# Tuning a minibinder against an Oxalobacteraceae AraC/XylS-type protein

The target is an HTH araC/xylS-type domain-containing protein from Oxalobacteraceae.

Target sequence, possibly a single domain: MVYQEVAPVPALRPWLDCVWTCRAQAGATPLTHQVLPDNCIDILCQDQQDASFAVGMMTAPIHVISHGLVQTVAARFKPGAAARFFQLPLCELNDGRTDLQQLWGRDLAARLGDALWSEPLSDAQRVTILQDFLLLRLRQGARLRPAGVTEHALAAIQGAQGRVRVDGLAAQLGVSRQHLALQFRQQVGISPKLFARICRFRAASHGLKHLHGQPDWAQIALEYGYFDQSHLIHDFQDFAHSSPEAWFMHRRH

Starting binder: SSDISYGEARFILFLLEDSPDSAEEEEASEEFAREFAERHGIPPEYSTAEGLRDYLEDFLERQ

In silico complex, binder last:
């Protein structure tokens, strides 16, 4: 597997975490690896006929099988940023793949695929093509997804690394919890409570990756905003299908 | 620029062929053309939406 990330051009940096490319090496056996929820939506363009799709918000880990000859150029949206590029409630994308022709129409999806794959190109050229397409979509999207209560809620949850009470946040923003949840599902994909849980889990898993010495699980639970060790264990089971200890033992993979 | 592929030129022309329906769409196309020309080293006289279309059409005719 040859996987590379490229920083987006400056105009796309507020919206994209990265642009990435991936291809398997010739003769490599298929590999299965686990992908954890990251509160991001990705679009993947692949050199198989019309095999381009969006990967929605994940609420649980998935297992991905890598096959040897598929080439990919892809963009990962920052949390909440994908709404600028899609004209549907983002909760409709959750836990699945949605073909780009369903999102942007058959003609547009086919022409993007043709531009990316109809001739031999470098990875850098394909990254440029995908970014040029997204730049045009960005300019058009301003009238489709206005800033509002969702943008403020995203900033609050991310800034606190998931350590927020959603009802308090909704009150602070002058909306009901139900209204905030509806807006979040439409514009982000998942509820603000689930989004905060994943933020907290990612902060904890990142901290454990860099931990030296033996974990004190009760202390770690409190450090990352869990009520207790049992709460931490539940979130690791939901988002990694693993105990925190088992995940820590395998953290380098 | 030497980095623009035949496929990209055709794709960008496709994306730019629609007439803008509003001043906001027109500004978006002009901003894109300016940014695209700058990134690809295209001469400034082609950095409007119309100029970029002319440049890419000429590029495709040379291919």
């Amino acid at each position: 597997m040859v996987y590379q990330e490229v920083a987006p051009v400056p105009a796309l940096r507020p919206w994209l975490d990265c642009v990435w490319t991936c291809r398997a090496q010739a003769g490599a056996t298929p590999l299965t690896h686990q992908v954890l929820p990251d509160n991001c939506i990705d679009i993947l363009c692949q050199d198989q006929q019309d095999a381009s799709f969006a990967v929605g918000m994940m609420t649980a880990p998935i297992h991905v099988i890598s096959h040897g000859l598929v080439q990919t150029v892809a963009a990962r949206f920052k949390p909440g940023a994908a709404a600028r590029f899609f004209q549907l409630p983002l909760c409709e994308l959750n836990d699945g793949r949605t073909d780009l022709q369903q999102l942007w129409g058959r003609d547009l999806a086919a022409r993007l695929g043709d531009a990316l794959w109809s001739e031999p190109l470098s990875d850098a050229q394909r990254v440029t093509i995908l970014q040029d397409f997204l730049l045009l979509r960005l300019r058009q999207g301003a009238r489709l997804r206005p800033a509002g209560v969702t943008e403020h809620a995203l900033a609050a949850i991310q800034g606190a690394q998931g350590r927020v009470r959603v009802d308090g946040l909704a009150a602070q923003l002058g909306v009901s919890r139900q209204h905030l949840a509806l807006q979040f599902r439409q514009q982000v994909g998942i509820s603000p409570k689930l989004f905060a849980r994943i933020c907290r889990f990612r902060a904890a898993s990142h901290g454990l990756k860099h931990l030296h010495g033996q974990p004190d699980w009760a202390q770690i639970a409190l450090e990352y905003g869990y009520f207790d060790q049992s709460h931490l264990i539940h979130d690791f089971q939901d988002f990694a299908h693993s105990s925190p200890e088992a995940w820590f033992m395998h953290r380098r993979h | 620029s030497s980095d623009i592929s035949y496929g990209e030129a055709r794709f960008i022309l496709f994306l730019l062929e629609d007439s803008p329906d509003s001043a906001e769409e027109e500004e978006a196309s002009e901003e894109f053309a300016r940014e695209f020309a700058e990134r690809h080293g295209i001469p400034p006289e082609y950095s409007t939406a119309e100029g970029l279309r002319d440049y890419l059409e000429d590029f495709l005719e040379r291919q």

Every structure and outcome here is a computed prediction, untested by experiment.

## Trial 1: Phe11, Phe32, Glu35

Changing binder phenylalanine 11 to leucine, phenylalanine 32 to lysine and glutamate 35 to aspartate makes the binder less sticky in the model. No reliable pose emerges. In the starting design, our reference, Phe11 on helix 1 nestles among the target's Leu108, Arg111, Leu112, Ala115 and Phe133. On helix 2, Phe32 rests against target Asp132, Leu135 and Leu136, while Glu35 pairs with target Arg139. Any of the substitutions could be responsible.

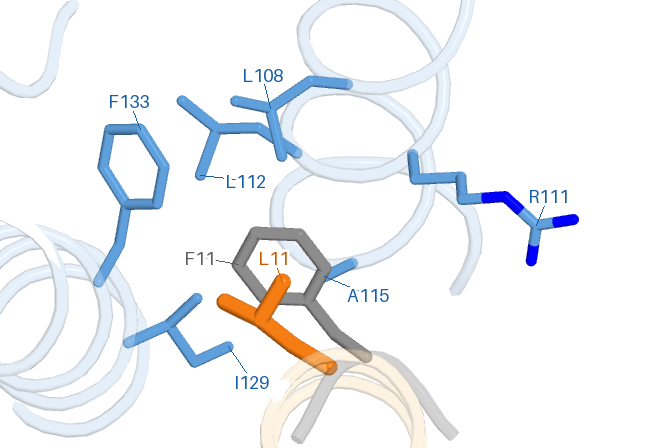
Phenylalanine 11 to leucine, overlaid on the earlier pose near target Leu112 and Phe133, with the old side chain gray, the new orange and target residues blue. Only one of the repeated predictions is pictured each time, with dashes for its possible hydrogen bonds; the description keeps to bonds found in a majority of the models.

## Trial 2: Phe36

Predicted binding with phenylalanine 36 to leucine is preserved. Both side chains touch target Asp132, suggesting that this helix 2 position needs no ring. The reference stands.

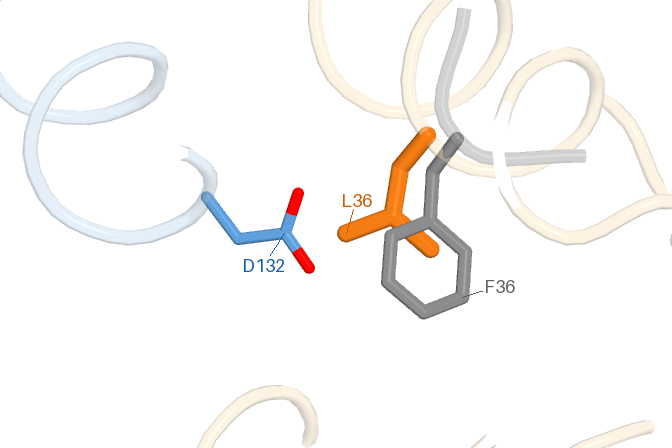
Phenylalanine 36 to leucine, beside target Asp132.

## Trial 3: Leu15

Leucine 15 to arginine appears to compromise modelled binding severely, and leaves the pose uncertain. Leu15, on helix 1, lies against target Phe133 and Leu136, a greasy surface where burying a charge is probably costly.

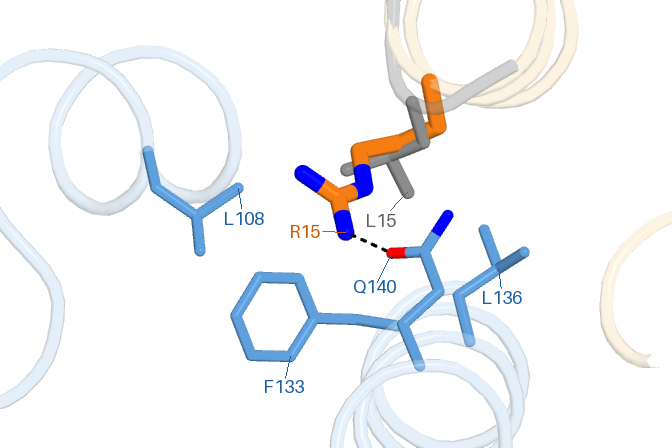
Leucine 15 to arginine, near target Phe133 and Leu136.

## Trial 4: Phe14

With phenylalanine 14 to tryptophan, predicted binding gets much better. This helix 1 residue keeps the same target neighbors: Asp107, Leu108 and Arg111. The broader indole ring plausibly covers more of that leucine and offers the arginine a larger aromatic face. This variant becomes the reference.

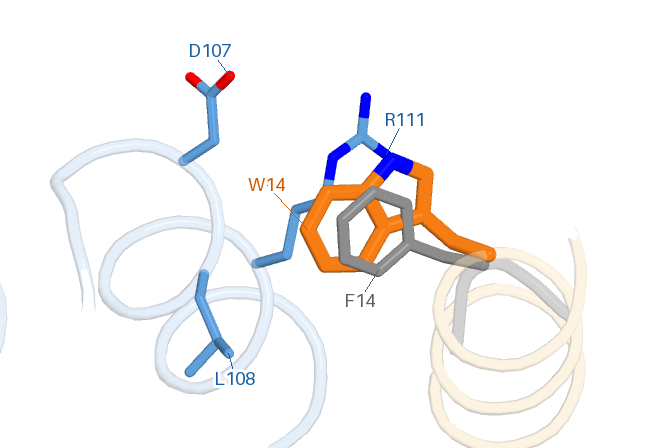
Phenylalanine 14 to tryptophan, with target Asp107, Leu108 and Arg111.

## Trial 5: Phe11, Leu15

Pair phenylalanine 11 to isoleucine with leucine 15 to histidine, and computed binding goes down sharply. With no dependable pose, we can only infer why: isoleucine may fit poorly between target Leu112 and Phe133, or polar histidine may be unwelcome against target Leu136.

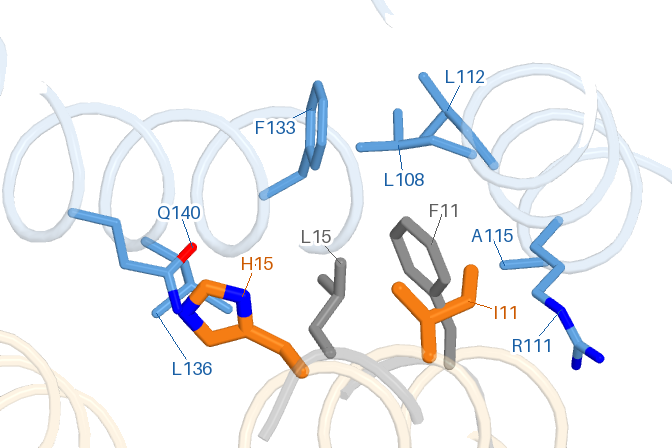
Phenylalanine 11 to isoleucine and leucine 15 to histidine, overlaid on the earlier pose near target Leu112, Phe133 and Leu136.

## Trial 6: Phe11, Glu31

Phenylalanine 11 to serine plus glutamate 31 to aspartate is expected to weaken binding greatly. The model finds no convincing placement. Small, polar serine would leave Phe11's hydrophobic pocket largely empty, and the shorter acid on helix 2 might miss Glu31's salt bridge to target Arg139.

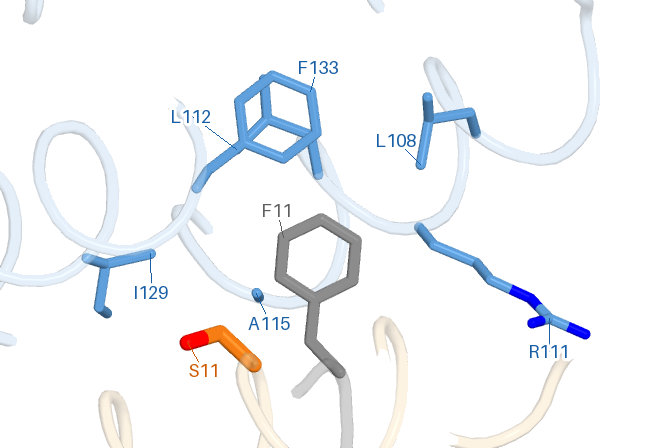
Phenylalanine 11 to serine, near target Leu112, Ala115 and Phe133.

## Trial 7: Phe32, Glu35, Arg39

Phenylalanine 32 to isoleucine, glutamate 35 to aspartate and arginine 39 to lysine render the modelled binder far less sticky. Again the pose is unresolved. All three shorten helix 2 side chains, which could loosen Phe32's hold on target Leu135 and Leu136, Glu35's salt bridge to target Arg139, or Arg39's to target Asp132.

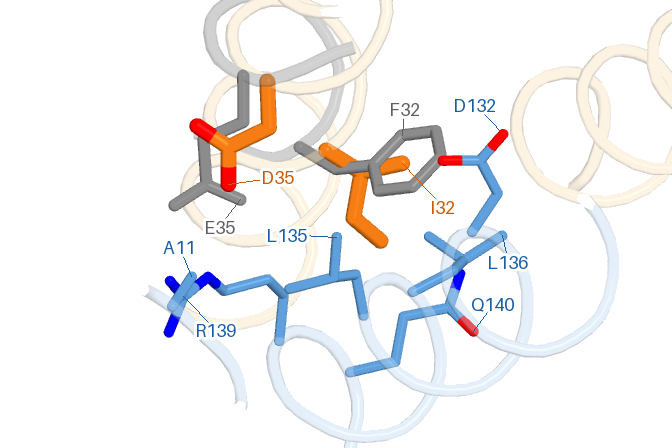
Phenylalanine 32 to isoleucine and glutamate 35 to aspartate, overlaid on the earlier pose near target Leu135, Leu136 and Arg139.

## Trial 8: Leu15, Phe36

Under leucine 15 to tryptophan and phenylalanine 36 to tyrosine, predicted binding is impaired. Trp15 reaches beyond target Leu136 to Leu108, Phe133, Arg137 and Gln140, and Tyr36 stays against target Asp132. However, binder Glu35 loses its salt bridge to target Arg139, and binder His40 its hydrogen bond to Asp132. The added bulk may be nudging helix 2 out of place.

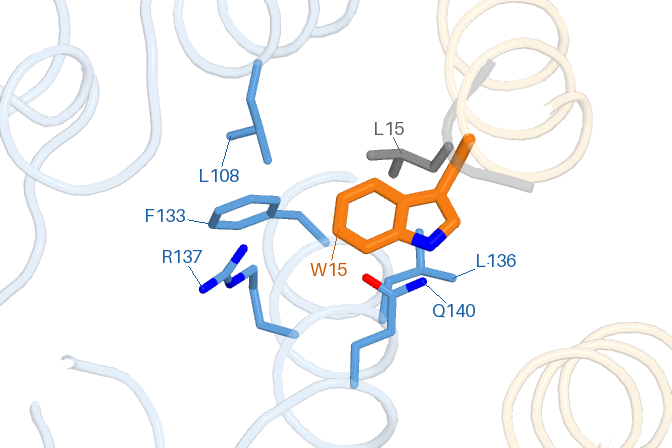
Leucine 15 to tryptophan, with target Leu108, Phe133, Leu136, Arg137 and Gln140.

## Trial 9: Leu15

Leucine 15 to methionine appears to compromise computed binding. The flexible chain keeps target Leu136 and adds Leu108 and Phe133, so the contacts do not explain the drop. The Trp14 design remains the reference.

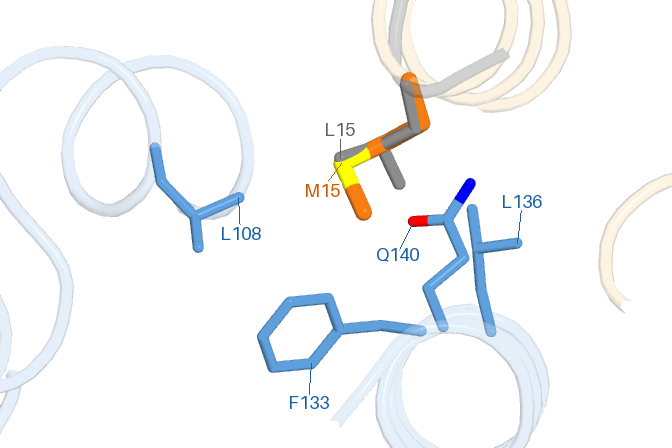
Leucine 15 to methionine, near target Leu108, Phe133 and Leu136.

## Trial 10: Glu8, Leu15, Glu30

When it comes to glutamate 8 to asparagine, leucine 15 to methionine and glutamate 30 to aspartate, predicted binding gets better. Glu8, on helix 1, sat close to the like charge of target Asp132. Neutral Asn8 hydrogen-bonds to it instead, while still touching target Ile129. Met15 meets target Phe133 and Leu136 and forms a backbone hydrogen bond with Gln140. Position 30 has no lasting target contact.

Since methionine alone did worse, relief of charge repulsion is a plausible explanation, though Asn8 is never tried separately. All three substitutions enter the reference.

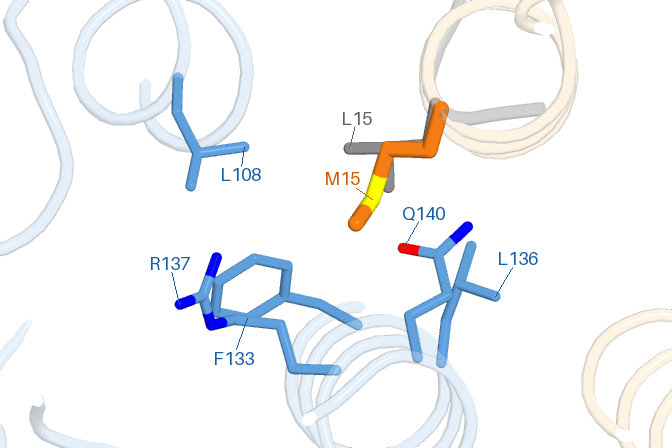
Leucine 15 to methionine, with target Phe133, Leu136 and Gln140.

## Trial 11: Ser5, Ser19, Ala28

Combine serine 5 to threonine, serine 19 to isoleucine and alanine 28 to aspartate, and modelled binding goes down. Thr5, in the opening loop, turns a glancing touch into contact with target Leu121 and Gln125. Asp28, on helix 2, stays against target Arg139 and gains a salt bridge to Arg143. Loop position 19 finds no steady partner either way, and binder Arg39 leaves target Val9. These changes give no clear reason for the loss.

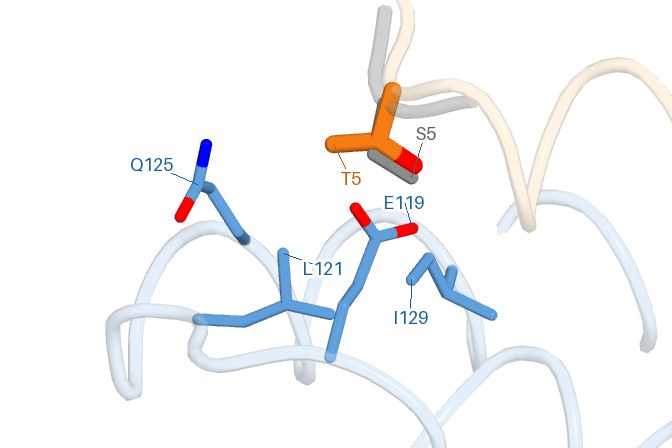
Serine 5 to threonine, near target Leu121 and Gln125.

## Trial 12: Phe11, Glu31, Arg53

Phenylalanine 11 to leucine, glutamate 31 to alanine and arginine 53 to lysine are together expected to improve binding. Leu11 gives up target Leu108 but keeps Arg111, Leu112, Ala115 and Phe133, and binder Ile12 gains contact with target Leu136. Ala31 drops the salt bridge to target Arg139, while position 53 on helix 3 stays clear of the target.

No single substitution can take the credit, but here both the ring and that bridge are dispensable. Trial 1's loss may therefore reflect its other substitutions or its different background. This is the new reference.

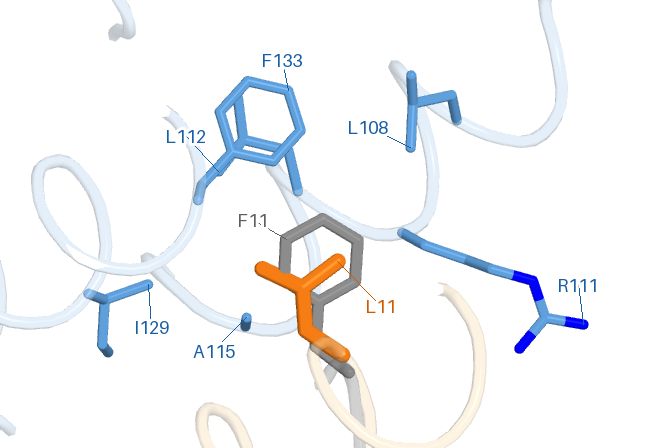
Phenylalanine 11 to leucine, among target Arg111, Leu112, Ala115 and Phe133.

## Trial 13: Ser2, Glu26, Ala28

Serine 2 to valine, glutamate 26 to arginine and alanine 28 to aspartate leave the binder about as sticky in the model. Positions 2 and 26 make no consistent target contact. Asp28 again pairs with target Arg143, perhaps too exposed to water to add much. The reference is unchanged.

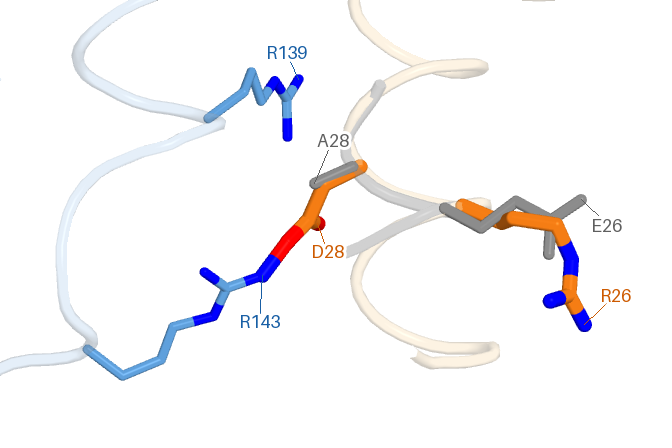
Alanine 28 to aspartate and glutamate 26 to arginine, with target Arg139 and Arg143.

## Trial 14: Ser5

Computed binding under serine 5 to threonine is preserved. Threonine, with its extra methyl, again settles against target Leu121 and Gln125, but this loop contact seems to matter little. We keep serine.

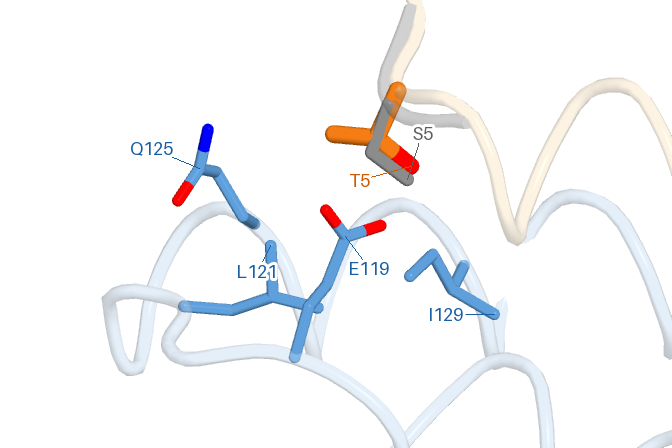
Serine 5 to threonine, beside target Leu121 and Gln125.

## Trial 15: Glu24, Phe32, Arg39

Glutamate 24 to tyrosine, phenylalanine 32 to tyrosine and arginine 39 to phenylalanine appear neutral in the prediction. Tyr24 touches target Arg143, as glutamate did. Tyr32 retains target Leu135, Leu136 and Arg139 and adds a hydrogen bond to the backbone of Asp132. Phe39 trades the Asp132 salt bridge for contact with target Val9. Gains and losses may cancel, and the reference holds.

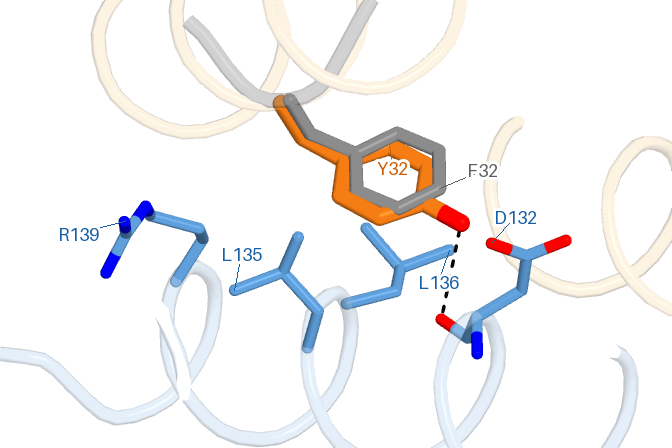
Phenylalanine 32 to tyrosine, with target Asp132, Leu135, Leu136 and Arg139.

## Trial 16: Met15, Phe36

With methionine 15 to phenylalanine and phenylalanine 36 to arginine, predicted binding gets much worse. No trustworthy pose results. A rigid ring may not fit where methionine threads among target Leu108, Phe133, Leu136 and Arg137. Alternatively, arginine may disrupt the packing around position 36, despite the opposite charge of target Asp132.

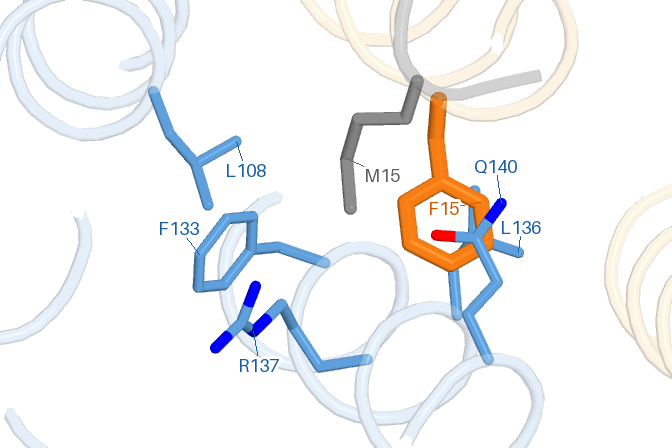
Methionine 15 to phenylalanine, overlaid on the earlier pose near target Leu108, Phe133 and Leu136.

## Trial 17: Glu25, Ser29

Make glutamate 25 to serine along with serine 29 to leucine, and modelled binding goes up. Neither helix 2 position had a steady target contact in the reference, and Leu29 now only grazes target Leu136 and Gln140. Elsewhere, binder Ser19 gains a hydrogen bond to target Gln140, and binder Glu35 leans on target Leu135. The benefit may be indirect, perhaps because helix-friendly leucine steadies the binder. Both substitutions are kept.

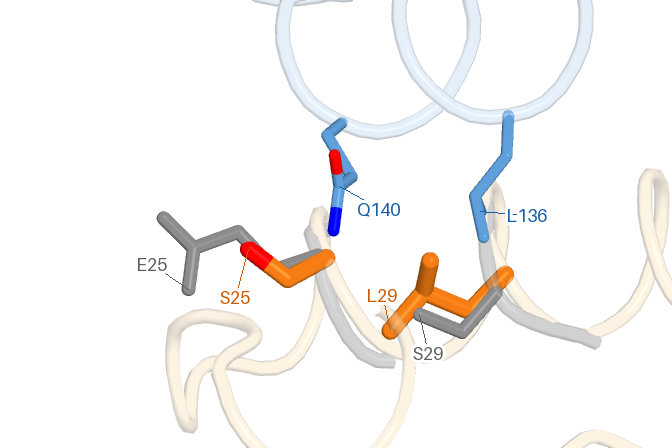
Serine 29 to leucine and glutamate 25 to serine, with target Leu136 and Gln140.

## What this target wants

The best design combines the substitutions from trials 4, 10, 12 and 17, and is predicted to bind far better than the start.

Final binder: SSDISYGNARLILWMLEDSPDSAESEEALDAFAREFAERHGIPPEYSTAEGLKDYLEDFLERQ

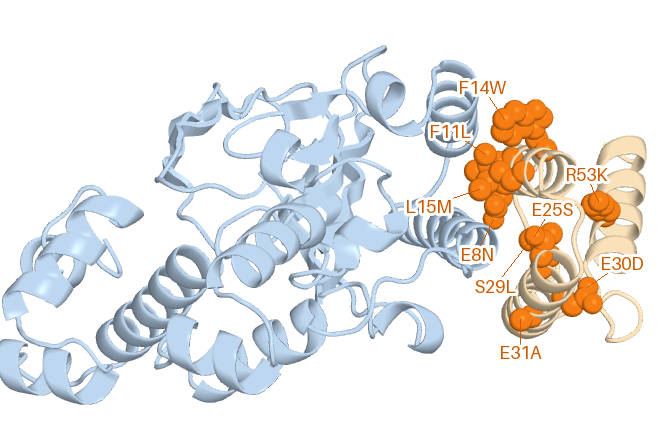
The final complex, with the target pale blue, the binder pale orange and substituted side chains as orange spheres.

On binder helix 1, the predictions favor tryptophan at 14 against target Leu108 and Arg111, the only gain traced to a single substitution. They favor leucine or phenylalanine at 11, in the pocket by target Leu112 and Phe133. Position 15 suits a nonaromatic hydrophobic chain against target Leu136: leucine, or methionine in the company of Asn8, which offers target Asp132 a neutral hydrogen-bonding partner.

On helix 2, the favored designs keep an aromatic ring at 32 over target Leu135 and Leu136, a hydrophobic residue at 36, and Glu35 paired with target Arg139. Binder Arg39 and His40 complete the polar contacts around target Asp132.

The predictions argue against arginine at 15. More tentatively, since these came with other changes, they disfavor rings at 15, serine or isoleucine at 11, lysine or isoleucine at 32, aspartate at 35 and arginine at 36. Extra peripheral contacts at 5 and 28 bring no evident predicted gain.